# Mutating a nanobody against a Morganellaceae HTH domain-containing protein

Our target was an HTH domain-containing protein from Morganellaceae.

Target sequence: MAIKLMVLGREGIFVALFTQQRLNQIFASILDEVVPQDELAKRFSVSTRTIRSDINEINALIQNYSAHILYERGHGYRLKVDDEALFAKLTQ

Starting nanobody: QVQLVESGGGLVRPGGSLRLSCAASGSSGIILSMGWYRQAPGKQRELVARIILGFLMEYADSVKGRFTISRDNAKNAVYLQMNSLKPEDTAVYYCNARVLSGDIKRYWGQGTQVTVSS

Folding the sequences together gives this model.
Amino acid sequence: MAIKLMVLGREGIFVALFTQQRLNQIFASILDEVVPQDELAKRFSVSTRTIRSDINEINALIQNYSAHILYERGHGYRLKVDDEALFAKLTQ
Amino acid sequence: QVQLVESGGGLVRPGGSLRLSCAASGSSGIILSMGWYRQAPGKQRELVARIILGFLMEYADSVKGRFTISRDNAKNAVYLQMNSLKPEDTAVYYCNARVLSGDIKRYWGQGTQVTVSS
Repeated sequence: MAIKLMVLGREGIFVALFTQQRLNQIFASILDEVVPQDELAKRFSVSTRTIRSDINEINALIQNYSAHILYERGHGYRLKVDDEALFAKLTQ
Repeated sequence: QVQLVESGGGLVRPGGSLRLSCAASGSSGIILSMGWYRQAPGKQRELVARIILGFLMEYADSVKGRFTISRDNAKNAVYLQMNSLKPEDTAVYYCNARVLSGDIKRYWGQGTQVTVSS
């Protein structure tokens, strides 16, 4: 069972994995596609060092669900899932 | 193999509302995301709204506050409530899903026309 947070937004309360919205948005982007580090840094107006730290924080959570974000040289960050049944618990 | 079935498009006046539906069938994998993209004539297809892992929501800036995405877990379905519609919302709206089953595969619906016009 994933630990999910209730977050107050402009359109009411919604569920998130992280209190920092940047982390939720980075994770959502990487689930959609392989994303270059520079693109993330530009999108969120932060340094690439901050992006690497954000990825480490995301990985600290999703490793509990048999997944991690890998840096693919020349392409960017990519999701890898080792156990789909365990990872699926994030969708519950 | 996943099939996406869209419905709910139509013609409305500016300021009106529509509700789009998309249901996924045939899936044995994990639905990573479901949502809506749109394409107006002469423009590139763009993200409108999506739900990731069933609970993380992302919206295009142009629709924030007017559109709301939601889901029905039991049916693997998503809905897009579109309020305060504007002529610039006129487009073909496509349901999209990303499904993990060994690898990540992308699926598209056939599209539903939304026309906002006086």

Nothing was measured in a lab: the structures and the effects of all mutations were computed predictions.

## The CDR loops at the interface

Let's begin with F55E, numbering sequentially along each chain. In the starting design, our first reference, the binder's Phe55 lay in CDR2 against the target's Lys4, Val15, Ala16 and Leu17. The mutant was predicted to bind far worse, so the reference stayed. It could not be placed reliably on the target, probably because a charged carboxylate made a poor substitute for a ring on this largely nonpolar patch.

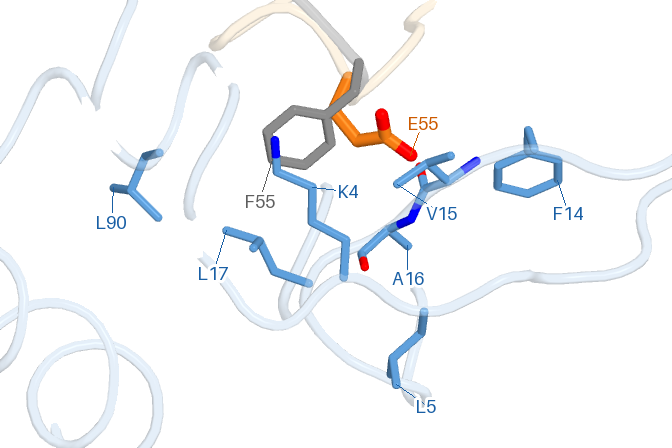
F55E, laid onto the earlier pose, near target Lys4, Val15, Ala16 and Leu17, with the old side chain gray, the new one orange and target residues blue. Dashes in these pictures mark polar contacts in a single prediction; some don't hold up in repeat predictions, and the text doesn't count them.

Next came S33T, in CDR1, where the serine had no lasting contact with the target. The calculation favored this mutant, and it became the reference. Thr33 touched the target's Leu31 and Asp32 and hydrogen-bonded to Asp32. The binder's Tyr37 also gained a hydrogen bond to that aspartate, although its Arg98 lost a salt bridge there. The added methyl group may have filled a small gap while orienting the hydroxyl.

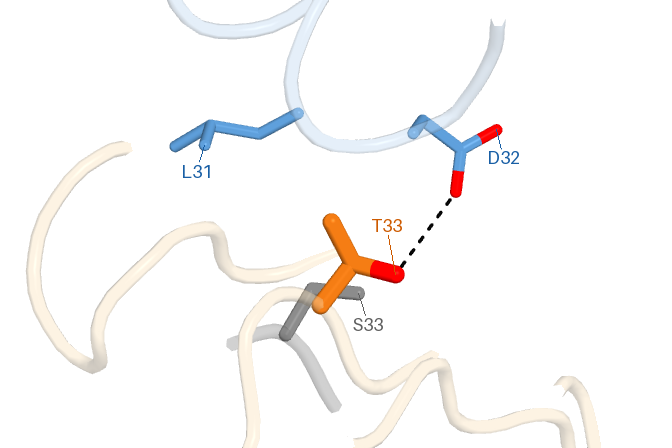
S33T beside target Leu31 and Asp32.

L53A/R98F/L100F changed two loops together. In CDR2, Leu53 sat among the target's Phe27, Leu31, Phe87, Leu90 and Thr91. In CDR3, Arg98 hydrogen-bonded to the target backbone at Leu31 and Asp32, while Leu100 met target Val81, Glu84 and Phe87. The combination was predicted to destabilize the complex greatly and was dropped. No dependable pose emerged. Lost packing, lost hydrogen bonds and added bulk could all have contributed.

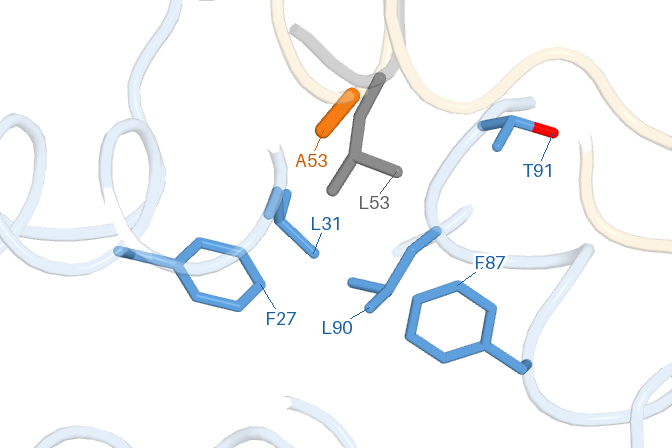
L53A, laid onto the earlier pose, with target Phe27, Leu31, Phe87, Leu90 and Thr91.

What about moving a single methyl group? L32I altered a CDR1 leucine that touched the target's Leu79 and Phe87. The calculation strongly disfavored it, and leucine stayed. Ile32 kept Phe87 but traded Leu79 for target Leu31, and the binder's neighboring Thr33 lost its contacts, including the hydrogen bond to target Asp32. Branching closer to the backbone may have disturbed that neighbor.

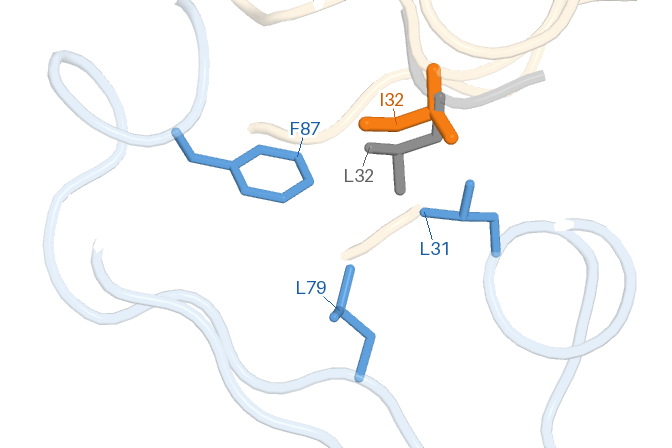
L32I with target Leu31, Leu79 and Phe87.

I52V shortened a CDR2 side chain that rested against the target's Ala28 and Leu31. This mutation was predicted to strengthen binding, so it joined S33T in the reference. Valine kept both partners. Elsewhere, the binder's Leu56 reached target Phe27, and its Arg98 lost a hydrogen bond to the backbone of target Asp32. Perhaps the smaller residue let the loop settle more comfortably, though the contacts offered no clear explanation.

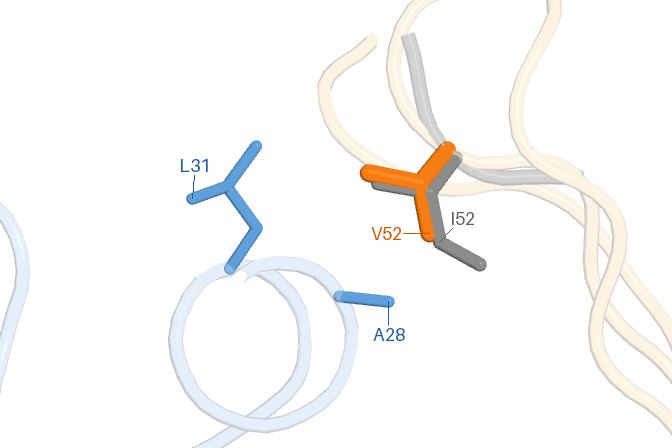
I52V against target Ala28 and Leu31.

## The target's strands around Val15 and Val81

Now consider F55I/L56M/S101N. The binder's Phe55 still covered target Lys4 and Val15 through Leu17, its Leu56 touched target Ala16, Asn24 and Phe27, and its Ser101, in CDR3, only grazed target Glu84. Predicted binding was much worse, and the reference held. Ile55 retained only Val15 and Leu17, Met56 exchanged Phe27 for Leu17, and Asn101 remained peripheral. The missing ring was a plausible cause, but this mutant alone could not establish that.

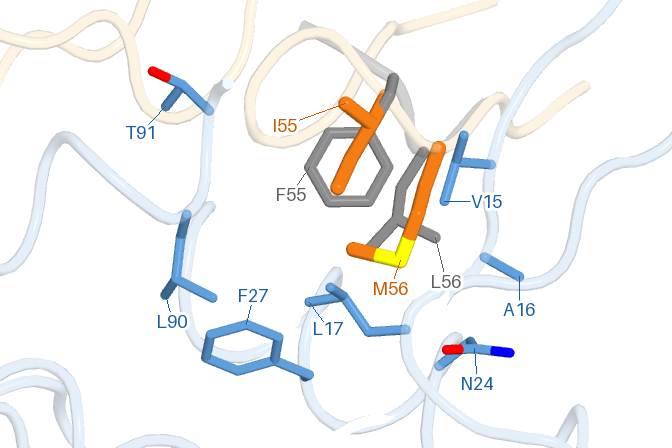
F55I and L56M near target Val15, Ala16, Leu17, Asn24 and Phe27.

F55I then appeared by itself, replacing the same ring over the target's Lys4, Val15, Ala16 and Leu17. It was predicted to weaken binding sharply and was discarded. Isoleucine reached only Leu17, and the binder's Leu56 came away from target Ala16 and Phe27. So this mutation sufficed for a large penalty. Apparently the patch needed a broad, flat side chain as well as a hydrophobic one.

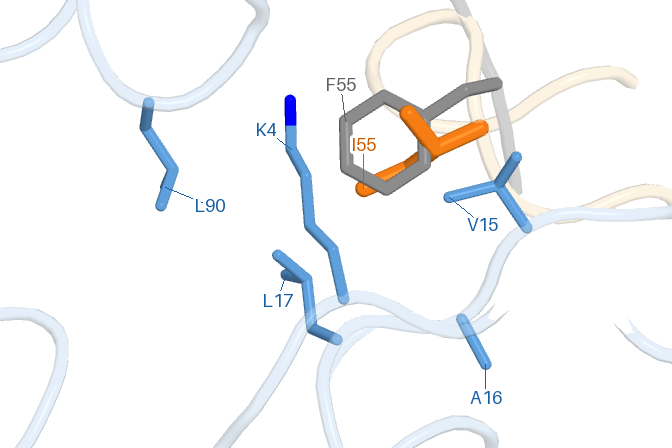
F55I with target Lys4, Val15, Ala16 and Leu17.

Over in CDR3, L100F put a ring where leucine had touched the target's Val81, Glu84 and Phe87. This mutant was heavily disfavored by the calculation and went no further. Phe100 kept Val81 and Glu84 but lost Phe87. In CDR1, meanwhile, Leu32 left target Leu79, and Thr33 lost its hydrogen bond to target Asp32. The larger, stiffer side chain may have displaced the adjacent loop.

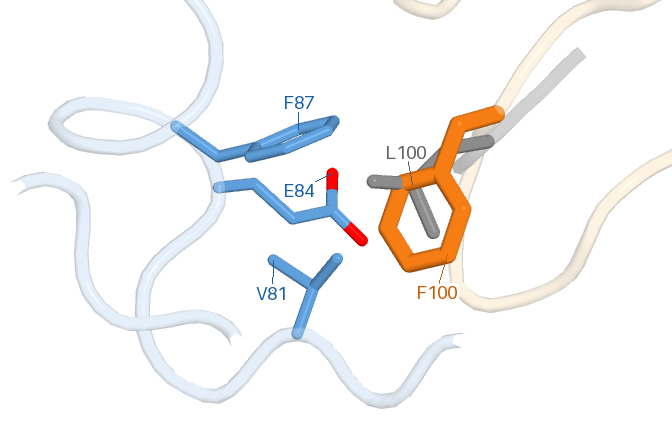
L100F beside target Val81, Glu84 and Phe87.

Back in CDR2, F55W enlarged the ring lying on the target's Lys4, Val15, Ala16 and Leu17. Predicted binding was essentially unchanged, and the reference kept phenylalanine. Tryptophan preserved those contacts and added a hydrogen bond to the backbone of target Leu90, but the binder's Leu56 lost target Ala16, Asn24 and Phe27. The gains and losses may have canceled, leaving either aromatic residue acceptable here.

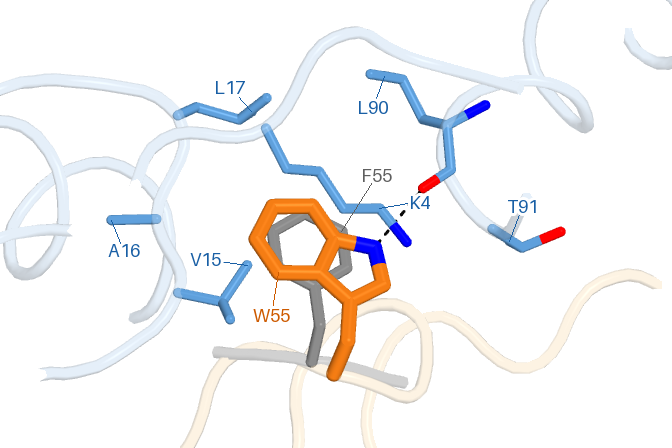
F55W among target Lys4, Val15, Ala16, Leu17 and Leu90.

## The target's helices around Asp32 and Phe87

R106K exchanged one positive residue for another in CDR3. The arginine had formed a salt bridge with the target's Asp32 and a hydrogen bond to its backbone. The mutant was predicted to bind worse, so arginine remained. Lys106 found no stable partner, and the binder's Thr33 lost its hydrogen bond to Asp32, even as its Arg98 took up the interactions Arg106 had made. Charge alone seemed insufficient, perhaps because lysine lacks arginine's reach and spread of hydrogen-bond donors.

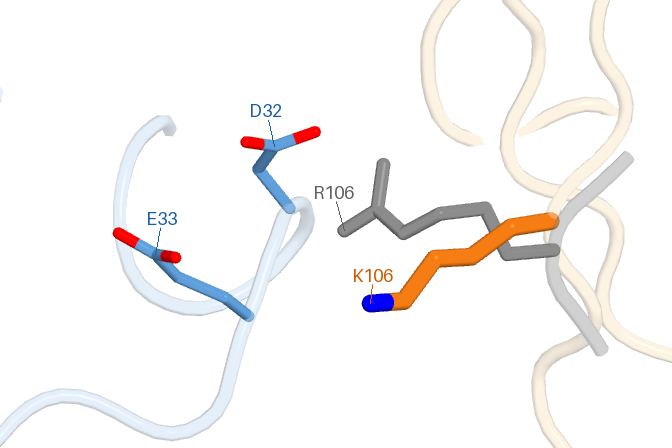
R106K near target Asp32 and Glu33.

With L100H, we returned to the binder leucine that met the target's Val81, Glu84 and Phe87. The mutation was predicted to destabilize the complex severely and was not kept. Histidine still touched Val81 and Glu84, and even hydrogen-bonded to Glu84, but it lost Phe87. Taken with L100F, this suggested that a flat ring, polar or not, fitted the site less well than leucine did.

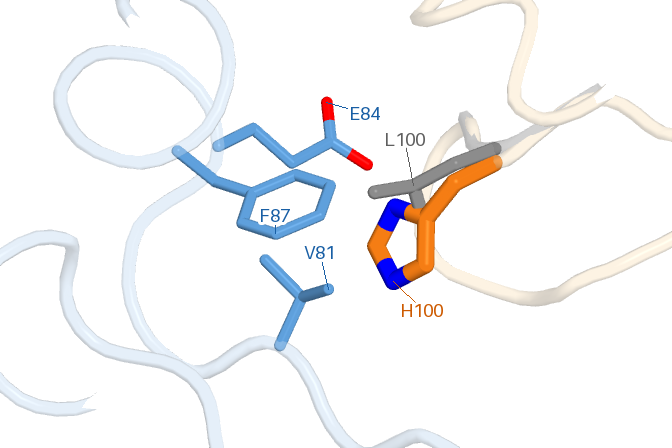
L100H with target Val81, Glu84 and Phe87.

L53F/F55E/S101R involved the binder leucine nestled among target Phe27, Leu31, Phe87, Leu90 and Thr91, the ring over the target's Val15 strand, and the serine skimming target Glu84. The calculation disfavored it by a wide margin, leaving the reference in place. The nanobody shifted: Phe53 swapped Phe27 for target Phe14, Glu55 moved to target Ile13 and Phe14, and Arg101 hardly engaged Glu84. Glutamate had already fared badly at position 55 and might have been enough, but the other mutations were never tested singly.

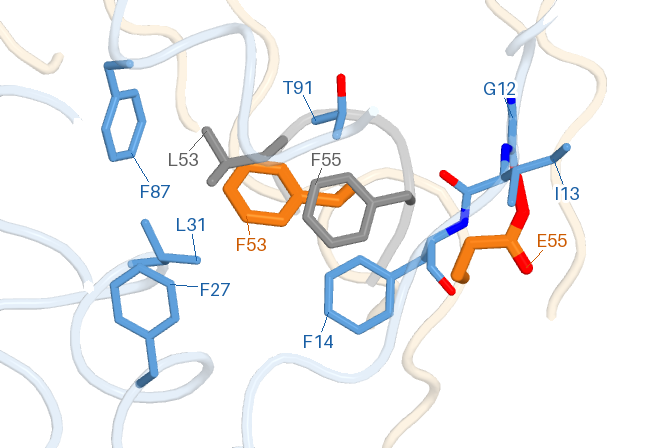
L53F and F55E near target Ile13, Phe14, Phe27, Leu31 and Phe87.

R50F replaced a CDR2 arginine that hydrogen-bonded to the target's Ser29 and formed a salt bridge with its Asp32, while also lying near the like charge of target Arg43. Binding was predicted to weaken greatly, and the mutation was set aside. Phe50 merely brushed target Ala28. Any relief from repulsion was probably outweighed by the loss of the salt bridge and hydrogen bond.

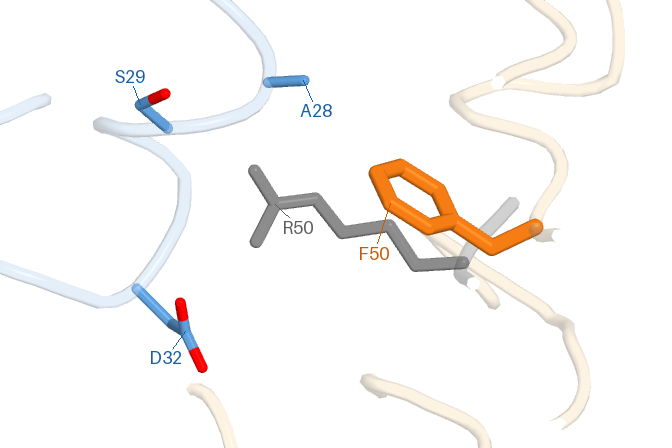
R50F beside target Ala28, Ser29 and Asp32.

Then L32D introduced an acid into CDR1, where the binder's leucine leaned on the target's Leu79 and Phe87. This mutant was predicted to bind far worse and was dropped. Its position on the target was too uncertain for us to read contacts. Burying a carboxylate among nonpolar side chains means stripping away its water with little compensation, which was the likely problem.

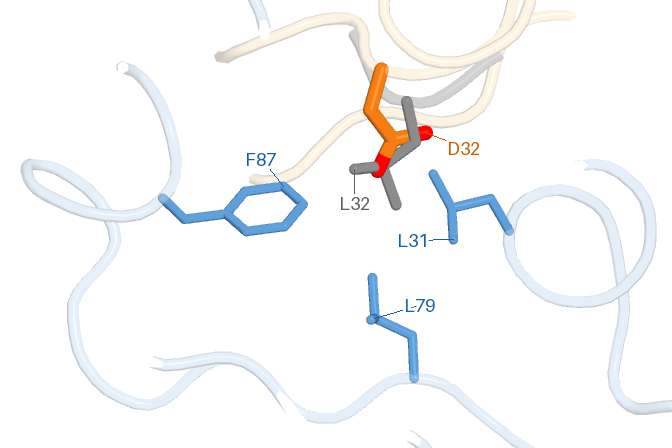
L32D, laid onto the earlier pose, with target Leu31, Leu79 and Phe87.

## CDR2 and its neighboring loops

M57I concerned a CDR2 methionine with no consistent target partner. The calculation was about neutral toward it, so methionine stayed. Isoleucine likewise made no lasting contact, and although the binder's Glu58 gained a salt bridge with target Arg43, no clear benefit followed. Position 57 probably mattered little to the interface.

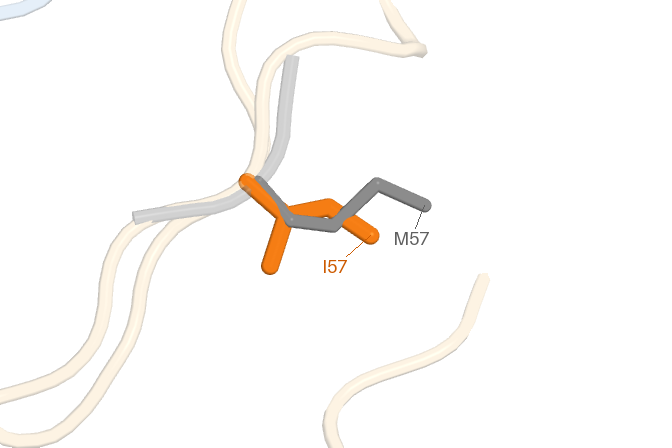
M57I, with no target residue close enough to be drawn.

F55V/R98G/R106K altered the binder's ring on the Val15 strand along with two CDR3 arginines. Arg98 had touched target Asp32 and hydrogen-bonded to the backbone of target Leu31, while Arg106 held Asp32 through a salt bridge and a backbone hydrogen bond. A large destabilization of the complex was predicted, and none of the mutations was retained. Val55 touched only Val15, Gly98 had no steady partner, and Lys106 scarcely reached Asp32. Nonpolar and polar contacts both thinned, so the cost was probably shared.

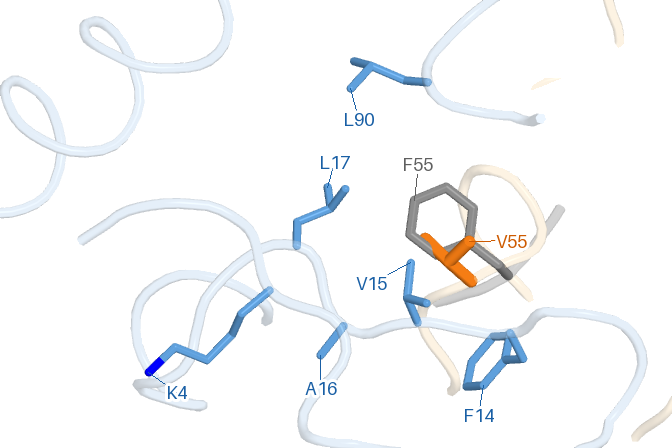
F55V near target Lys4, Val15, Ala16 and Leu17.

In L56M/S101N/I104S, the CDR2 leucine had touched the target's Ala16, Asn24 and Phe27, while the CDR3 serine and isoleucine had only glancing contact with target Glu84 and Leu79, respectively. The combination was predicted to stabilize the complex and became the reference. Met56 lay against target Ala16, Leu17 and Asn24, Asn101 stayed marginal, and Ser104 had no regular contact. Flexible methionine may have suited the patch, or serine an exposed position, but no single mutation could be credited. Recall that L56M/S101N had earlier accompanied F55I, which now looked all the more responsible for that penalty.

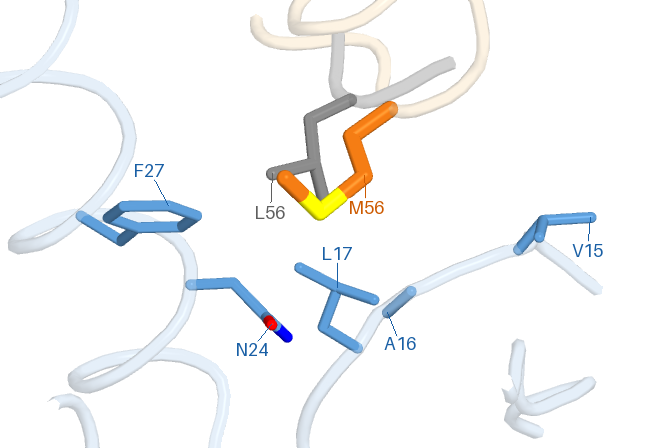
L56M among target Val15, Ala16, Leu17, Asn24 and Phe27.

I30W/V52F/R106N spanned all three CDRs. The binder's Ile30 had rested on target Glu84, Phe87 and Ala88, its Val52 on target Ala28, and its Arg106 had paired with target Asp32. The calculation strongly disfavored the mutant, and the reference stood. Without a trustworthy pose, we could only suspect crowding by the two large rings, loss of the salt bridge, or both.

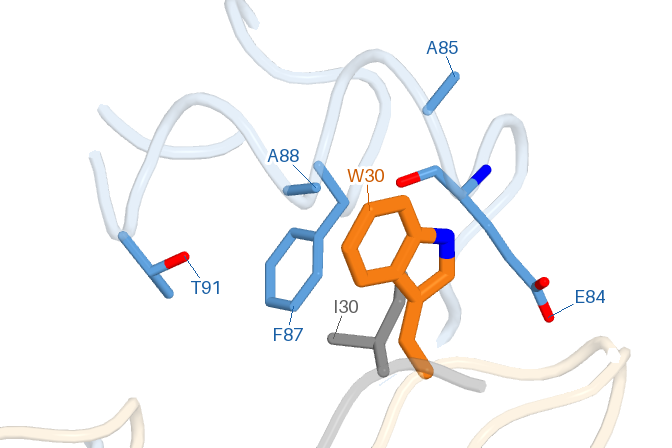
I30W, laid onto the earlier pose, near target Glu84, Phe87 and Ala88.

## The interface as a whole

The best design therefore carried S33T/I52V/L56M/S101N/I104S. It was predicted to bind far better than the starting nanobody, and its interface was modelled with confidence.

Final nanobody: QVQLVESGGGLVRPGGSLRLSCAASGSSGIILTMGWYRQAPGKQRELVARIVLGFMMEYADSVKGRFTISRDNAKNAVYLQMNSLKPEDTAVYYCNARVLNGDSKRYWGQGTQVTVSS

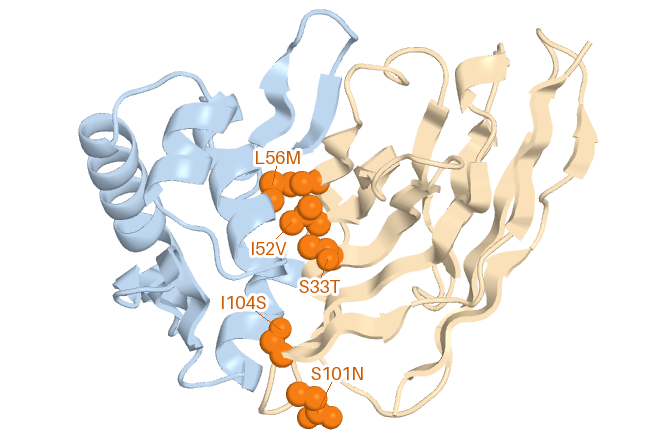
The whole final complex, with the target pale blue, the binder pale orange and the side chains that differ from the start as orange spheres.

So what did this target want from a binder? Around its Asp32, the predictions favored a cluster of hydrogen-bond donors and positive charges: the binder's Thr33, Tyr37, Arg50, Arg98 and Arg106. Threonine was preferred to serine at 33, and arginine to lysine at 106. Over the target's Val15, Ala16 and Leu17, they favored an aromatic residue at binder position 55, either phenylalanine or tryptophan.

Against the nonpolar surface around target Leu31 and Phe87, the predictions favored aliphatic side chains of particular shapes: leucine at binder positions 32 and 100, and a compact valine at 52. The binder's Ile30 and Leu53 also carried this surface, and its Gly102 backbone hydrogen-bonded to target Glu84, though none of them was mutated alone. Its Met56, Asn101 and Ser104 were favored only as a group.

The changes to avoid, on these predictions, were acids at binder positions 32 and 55, isoleucine at either position, rings at 100, and replacement of the arginines at 50 and 106 that held the target's Asp32.